Mutations in a minibinder against Sordariomycetes profilin

The target is profilin from Sordariomycetes.

Target sequence: MSLVASGNVDKGAIISAAGDSAWATTSGFTISAPEMKNIADIVNGTQAAIDKAHAEGIHVAGERFVVARIDEGNIYGRQGRSGVVISKSKQAILVGHHNETQQPGNTTKTVEGLKDYLVGQGY

Starting binder sequence: SRAEELRQYLPLVLRLWGAFIRMFREALESGTADVPEYLRIGRIFSPVAGSLARDYRREAAKQ

Predicted starting complex, target first:
């Protein structure tokens, strides 16, 4: 079976900004209800969630990521050479995962660029 | 460039759109779909994908 050969995101999801609903998830990247709520709490500015994320990391689709940075609606997590970029728009939270063959900076540009596009469209 | 930025995230949009459609179809087939909610989400995805494709074609033509 021919597959898409390239991309800056190997697995991805979009969840509601409230963290209560998965709108779309790529195969093998199911984000649980507790994970979605924690992600939403962090990107919406809940300080206790932010502090815990810095101290203990975050879980996304059953995998733990060490937090490299949290800023104004974004989370950047790393697990070895793989990682996750999370970015919030008005109505949605975008989650993009990259594997070791992908450049984290390109993943960031892709996820944040799409978030900015959604914001520009009113979403 | 703007066209390069759009090209970077178009594949992600298409994969997420496909995932949304699959999830909606599966929920319908199992009788569990909250149809109004899925239609609301689809009204977000569909125009965004269309606008993105048009913007990409327009920006690529400006090379």
């Amino acid at each position: 079976m021919s597959l898409v050969a390239s991309g800056n995101v190997d697995k991805g999801a979009i969840i509601s900004a409230a963290g209560d609903s998965a709108w779309a998830t790529t195969s093998g990247f199911t984000i649980s209800a507790p994970e979605m709520k924690n992600i939403a709490d962090i990107v919406n500015g809940t300080q206790a969630a932010i502090d815990k994320a810095h101290a203990e990391g975050i879980h996304v689709a059953g995998e733990r990521f060490v937090v490299a940075r949290i800023d104004e609606g974004n989370i950047y997590g790393r697990q070895g050479r793989s990682g996750v970029v999370i970015s919030k728009s008005k109505q949605a939270i975008l989650v993009g995962h990259h594997n070791e063959t992908q450049q984290p900076g390109n993943t960031t540009k892709t996820v944040e660029g799409l978030k900015d596009y959604l914001v520009g469209q009113g979403y | 460039s703007r066209a390069e930025e759009l090209r970077q995230y178009l594949p992600l949009v298409l994969r997420l759109w496909g995932a949304f459609i699959r999830m909606f179809r599966e929920a319908l087939e199992s009788g569990t779909a909250d149809v109004p909610e899925y239609l609301r989400i689809g009204r977000i995805f569909s125009p965004v994908a269309g606008s993105l494709a048009r913007d990409y074609r327009r920006e690529a033509a400006k090379q």

All structures and binding changes described here come from a computational model judging predicted interfaces, and none is measured.

The first candidate carries Leu52Phe and Asp55Trp, and I'd call the pair a heavy loser for predicted binding. In the starting design, both residues sit on the binder's second helix against target Tyr117, which hydrogen-bonds to the Leu52 backbone and to Asp55. The candidate has no reliable modelled pose. Two aromatic rings may crowd the tyrosine, and tryptophan cannot accept a hydrogen bond as aspartate does, but their effects cannot be separated. The starting sequence remains the working design.

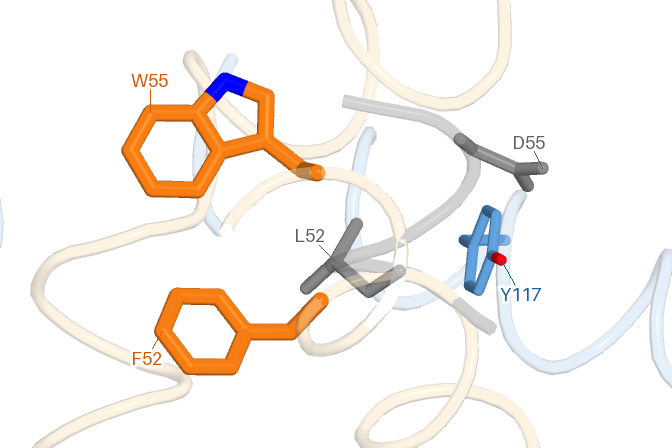
Leu52Phe and Asp55Trp laid onto the earlier pose beside target Tyr117, with old side chains gray, new ones orange and target residues blue. In every panel, a dashed line is a polar contact in that particular model; the text goes by what most predictions agree on, which may be fewer bonds.

In comparison to the working design, the binder carrying Leu52Tyr alone shows a large loss of predicted affinity. Leucine's packing on target Tyr117 gives way to a complex the model cannot place with confidence. This change is sufficient by itself, which suggests that a long, rigid ring fits poorly here.

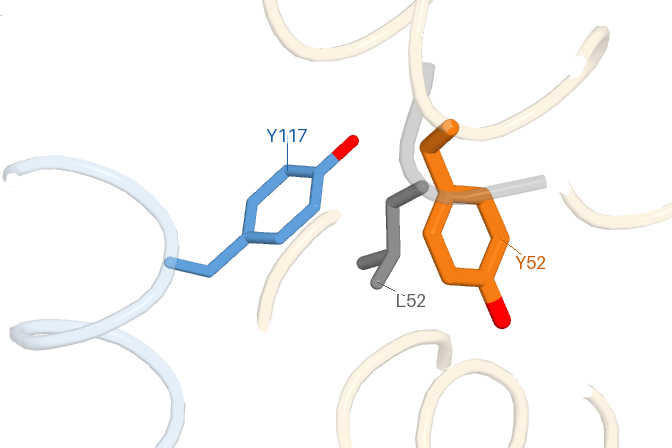
Leu52Tyr beside target Tyr117.

Next come Gln8Asn and Leu52Gln, and predicted binding worsens sharply. Binder Gln8, on the first helix, only grazes target Asn8 and Thr110, while Leu52 lies against Tyr117. No trustworthy pose emerges. I suspect the polar amide is a poor substitute for leucine against the ring, though Gln8Asn may contribute.

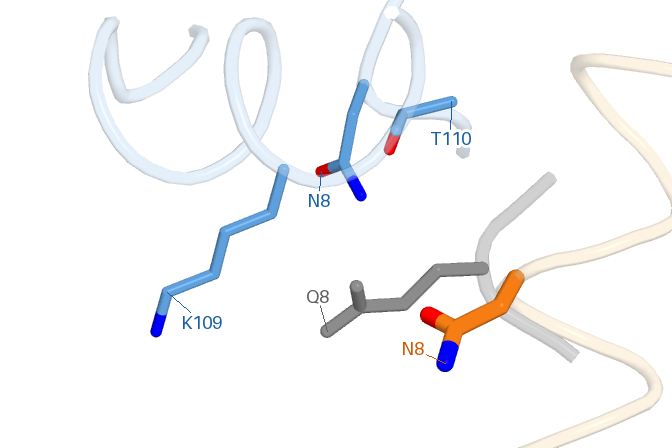
Gln8Asn laid onto the earlier pose near target Asn8, Lys109 and Thr110.

I'd call Tyr9Leu a big winner for predicted binding. Tyr9, on the first helix, rests on Thr110, Gly113, Leu114 and Tyr117 of a target helix, and leucine keeps the first three. A shorter contact list does not explain a gain, but a smaller nonpolar side chain may let the two helices sit together more comfortably. Tyr9Leu enters the working design.

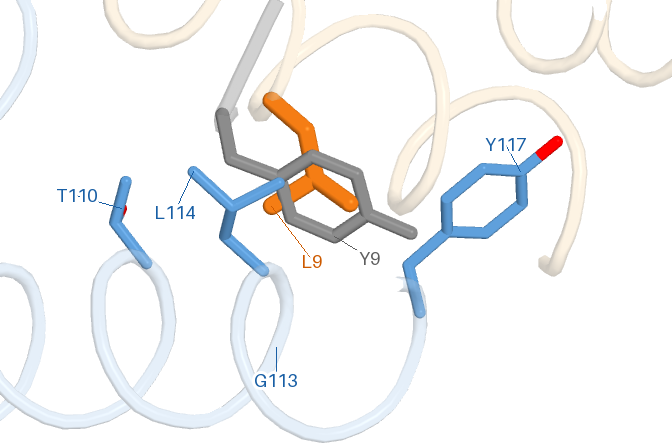
Tyr9Leu against target Thr110, Gly113, Leu114 and Tyr117.

Against this new working design, the binder carrying Leu6Pro and Glu37Lys shows a steep drop in computed affinity. Leu6 leans on target Tyr117 and proline does not, while binder position 37 just brushes target Ser21 with either charge. The backbones of binder Ser51 and Leu52 also lose their hydrogen bonds to Tyr117, despite some new packing elsewhere. Proline, which disrupts helices, is the likelier cause, but it is not tested alone.

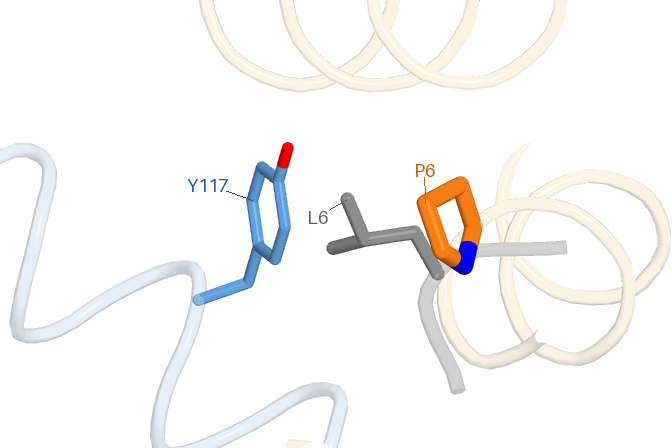
Leu6Pro near target Tyr117.

With Leu9Ala, predicted binding falls a long way. Leucine covers target Thr110, Gly113 and Leu114, and with only a methyl group in its place the model finds no dependable arrangement. In this particular sequence, the binder appears to rely on that nonpolar packing, so leucine stays.

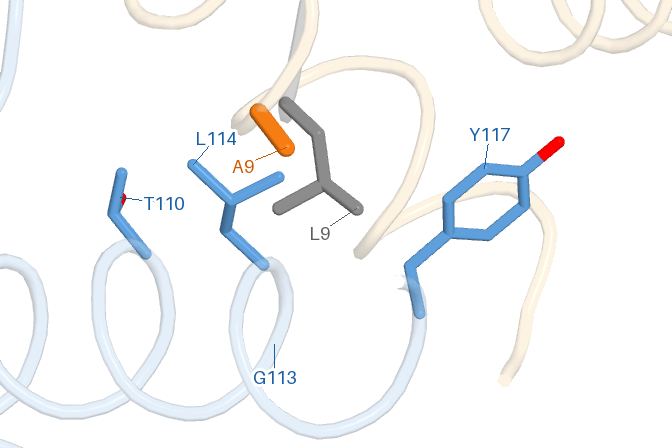
Leu9Ala facing target Thr110, Gly113, Leu114 and Tyr117.

I'd call Leu16Trp with Ile41Met a major loser in the predictions. Binder Leu16 sits on target Ala13, in a strand, and Ile41, on the second helix, sits on target Trp23. The mutant's placement is uncertain. Tryptophan may be too large for the space over the strand, although the flexible methionine could share the blame.

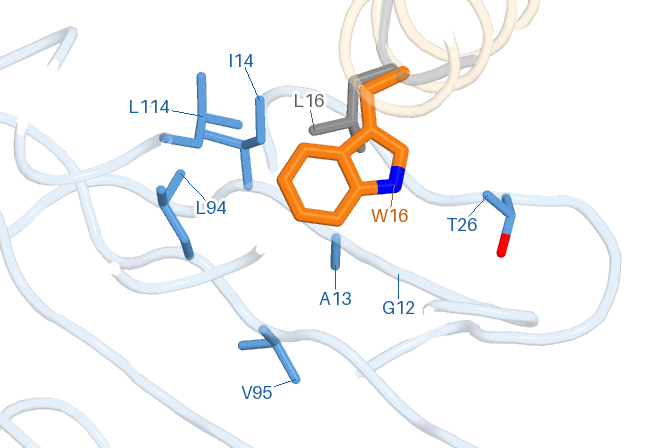
Leu16Trp among target Gly12, Ala13, Ile14, Thr26, Leu94, Val95 and Leu114.

Compared with the working design, the binder carrying Asp55Arg is expected to lose much of its affinity. Aspartate hydrogen-bonds to target Tyr117, whereas the arginine variant has no convincing pose. Arginine is longer, oppositely charged and a hydrogen-bond donor. Like the earlier tryptophan, it cannot stand in for a short acceptor, which is plausibly what the tyrosine hydroxyl needs.

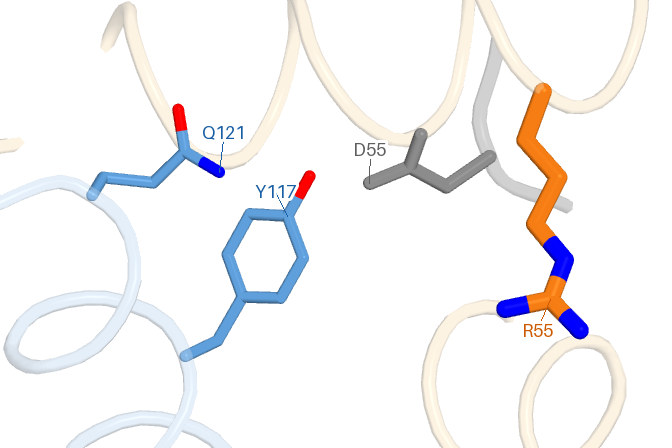
Asp55Arg laid onto the earlier pose near target Tyr117 and Gln121.

For Gln8Ser with Leu52Trp, modelled binding is again much worse. The light touch of binder Gln8 on target Asn8 and Thr110 and the packing of Leu52 on Tyr117 give way to an unresolved interface. Serine's part is unknown, but the result agrees with the other aromatic replacements at position 52.

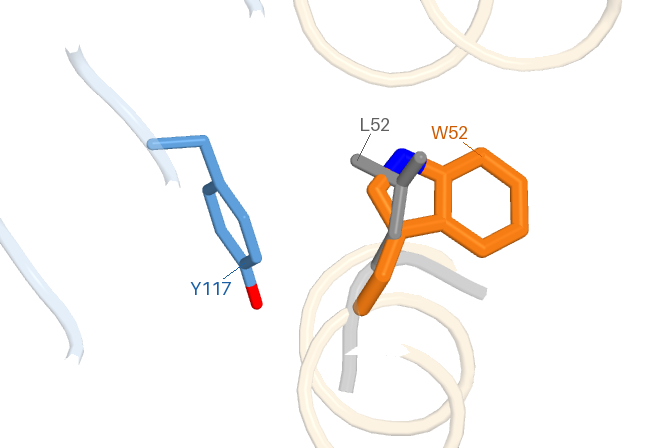
Leu52Trp beside target Tyr117.

I'd call Pro47Arg a strong winner for predicted binding. Proline, in the second helix, has no lasting contact with the target. Arginine reaches out to hydrogen-bond with target Gln121 and lie against Tyr123, a role that suits its long stem and polar tip. Removing proline may also steady the helix. Nearby packing adjusts, with binder Leu9 gaining target Tyr117 and Val48 leaving Tyr123. Arg47 joins Leu9 in the working design.

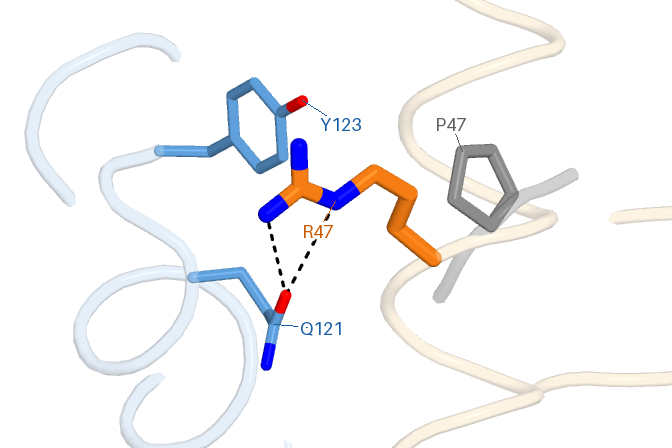
Pro47Arg with target Gln121 and Tyr123.

Relative to that design, the binder carrying Arg40Leu shows essentially no change in predicted affinity. Arg40, on the second helix, hydrogen-bonds to Gln91 in a target loop, and leucine makes no consistent contact. The bond seems to be worth little, perhaps because water can satisfy both partners equally well. The working design keeps arginine.

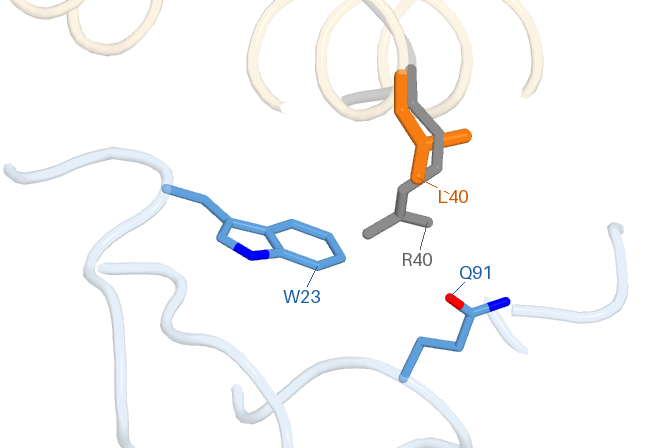
Arg40Leu near target Trp23 and Gln91.

When Ala19Leu and Ile44Leu are made together, computed binding worsens greatly. On the first helix, position 19 goes from skimming the target to pressing on Thr25 and Thr26. On the second, position 44 keeps target Trp23 and Tyr123. Some contacts appear elsewhere, but binder Leu9, Leu12 and Val13 lose target Thr110, Val9 and Leu114, respectively. The extra bulk at 19 may lever the first helix out of place, though the altered branching at 44 could also matter.

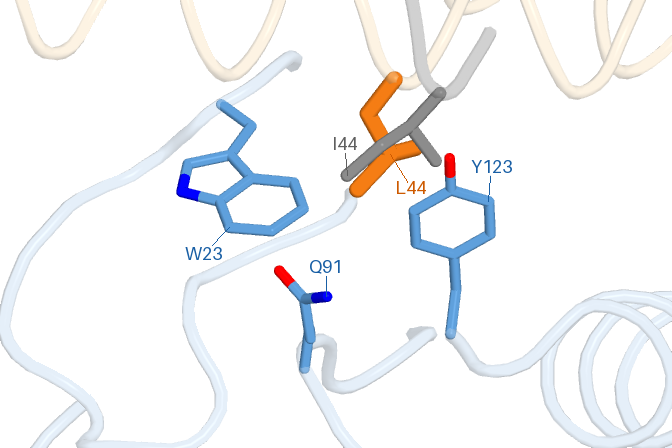
Ile44Leu beside target Trp23, Gln91 and Tyr123.

I'd call Glu5Gln with Ile44Tyr a loser by a wide predicted margin. Binder Glu5 forms a salt bridge with target Lys109, and neutral glutamine loses the contact altogether. Tyr44 still meets target Trp23 and Tyr123, but the binder shifts, and its Leu12, Leu16 and Arg40 lose target Val9, Gly12 and Gln91. Either the missing charge or the larger ring could be responsible.

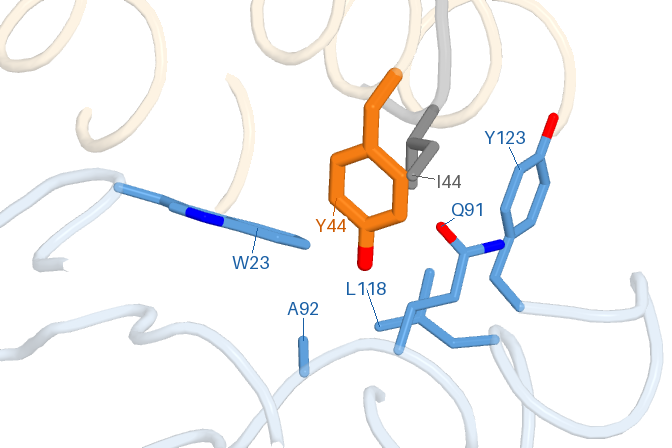
Ile44Tyr among target Trp23, Gln91, Ala92, Leu118 and Tyr123.

Next to the working design, the binder carrying Ile41Val has about the same computed affinity. Valine rests on target Trp23 just as isoleucine does, and only the contact of binder Leu16 with target Gly12 disappears. The shorter branched side chain apparently covers enough of the ring, but offers no advantage, and Ile41 stays.

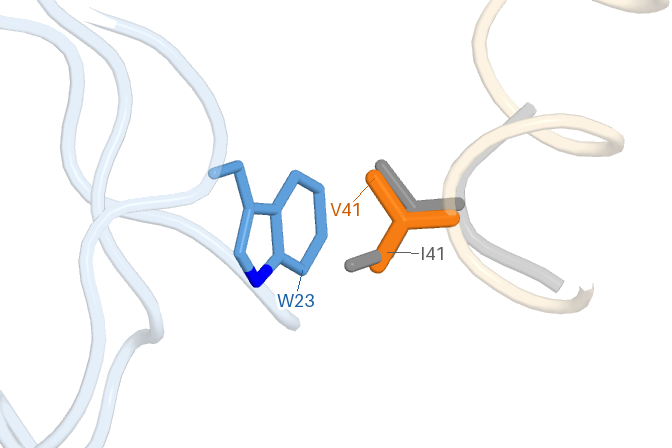
Ile41Val against target Trp23.

With Phe45Thr and Arg47Trp, predicted binding deteriorates badly. Binder Phe45 reaches target Ile14, Arg47 engages Gln121 and Tyr123, and the double mutant cannot be docked with any certainty. Threonine gives up a broad nonpolar surface while tryptophan gives up arginine's charge and flexible reach, so there are two plausible causes.

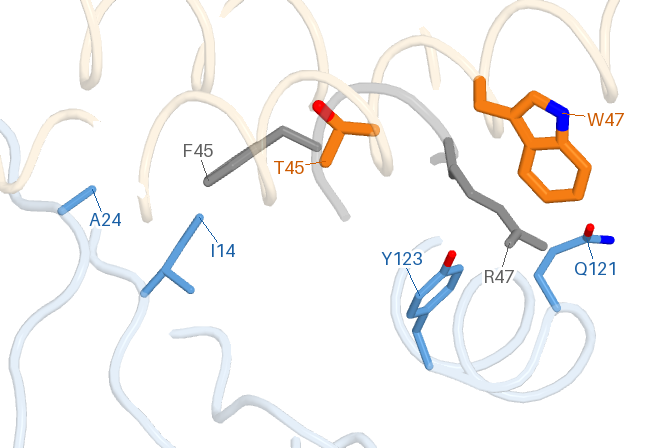
Phe45Thr and Arg47Trp with target Ile14, Ala24, Gln121 and Tyr123.

I'd call Val13Ala with Phe20His a winner for predicted binding. Both lie on the first helix. Alanine loosens valine's contact with target Leu114. Phe20 only grazes target Trp23 and Ala24, whereas histidine hydrogen-bonds to the Trp23 backbone. A polar ring suits an available backbone group on a strand, and the smaller residue at 13 may ease the fit, but neither is isolated. Both mutations pass into the working design.

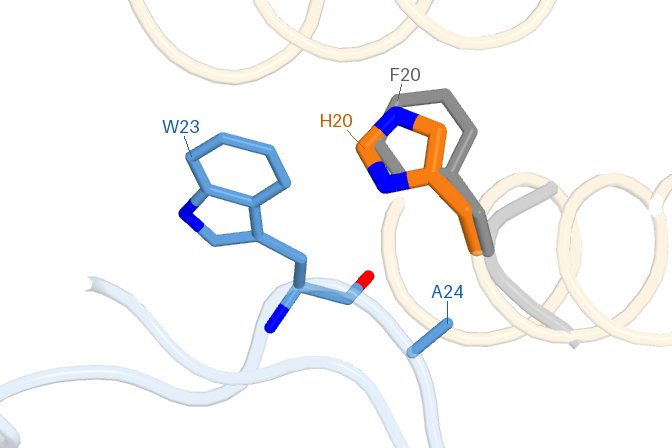
Phe20His beside target Trp23 and Ala24.

In comparison to the updated working design, the binder carrying Leu9Ala and Pro11Ala shows a gain in predicted affinity. Of leucine's four target partners, Thr110, Gly113, Leu114 and Tyr117, alanine retains only Leu114, and position 11 stays off the interface. Binder Arg2 loses a hydrogen bond to Tyr117, but Gln8 and Leu12 now settle on target Thr110, and Leu12 also reaches Val111.

Leu9Ala fared poorly earlier, so its effect seems to depend on context. The binder now has Ala13, His20 and Arg47, and removing Pro11 may let the first helix straighten so that neighbours take over leucine's packing. That remains an inference, and both alanines are carried forward.

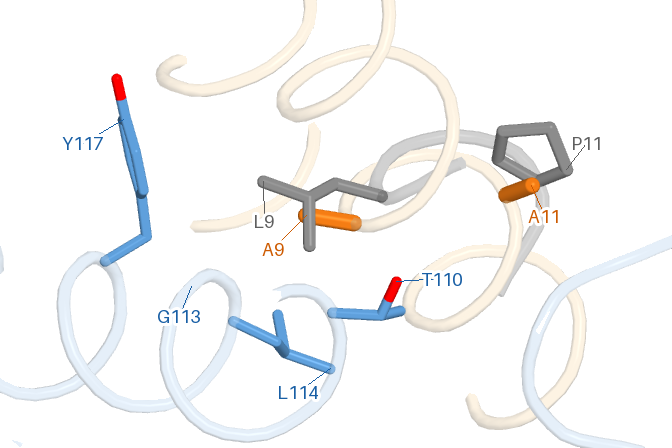
Leu9Ala and Pro11Ala with target Thr110, Gly113, Leu114 and Tyr117.

With Ala19Val, predicted binding holds about level. Valine turns alanine's faint contacts with target Ala24, Thr25 and Thr26 into real packing. However, binder Arg22 loses its hydrogen bond to the Thr25 backbone, and Met23 loses target Ala22. The gains and losses may cancel, and Ala19 is retained.

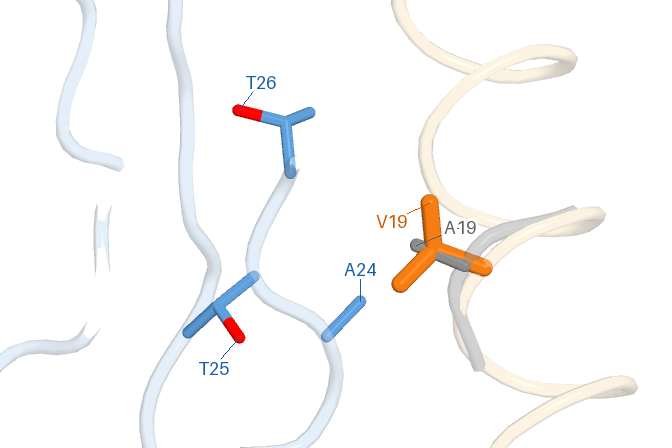
Ala19Val against target Ala24, Thr25 and Thr26.

The best design overall carries Tyr9Ala, Pro11Ala, Val13Ala, Phe20His and Pro47Arg. It is predicted to bind far better than the starting design, with a confidently modelled interface.

Final binder sequence: SRAEELRQALALALRLWGAHIRMFREALESGTADVPEYLRIGRIFSRVAGSLARDYRREAAKQ

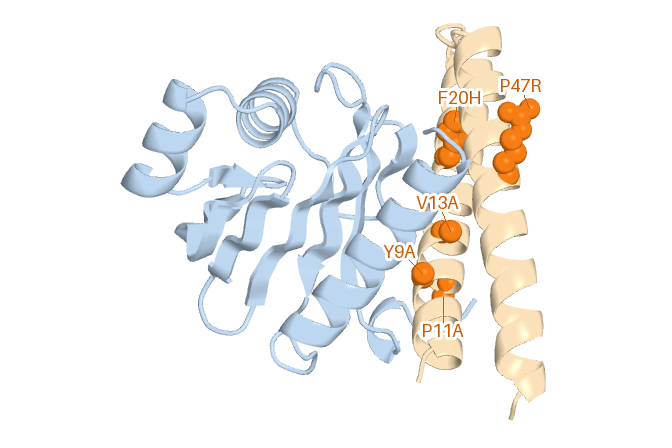
The whole final complex, with the target pale blue, the binder pale orange and side chains that differ from the start as orange spheres.

The predictions favor a binder that surrounds target Tyr117 with aliphatic side chains at 6, 48 and 52 and a short acceptor, aspartate, at 55. Arginine at 47 suits the region of target Gln121 and Tyr123, alongside Ser51. Branched nonpolar residues at 41 and 44 cover target Trp23, with isoleucine or valine acceptable at 41, and Phe45 reaches Ile14.

On the first helix, they favor leucines at 12 and 16 for packing, with Arg15, His20 and Arg22 hydrogen-bonding to the target backbone at Val9, Trp23 and Thr25. Small residues at 9 and 13 suit target Leu114, though alanine at 9 is favored only together with Ala11 and the other retained mutations. Position 19 accepts alanine or valine, and the hydrogen bond from Arg40 appears dispensable.

The clearest things to avoid, by prediction, are tyrosine at 52 and arginine at 55. Paired mutations also argue, less directly, against other aromatics or glutamine at 52, large rings at 16, 44 and 55, leucine at 19, a small polar residue at 45, losing the charge at 5, and proline within the binding helices.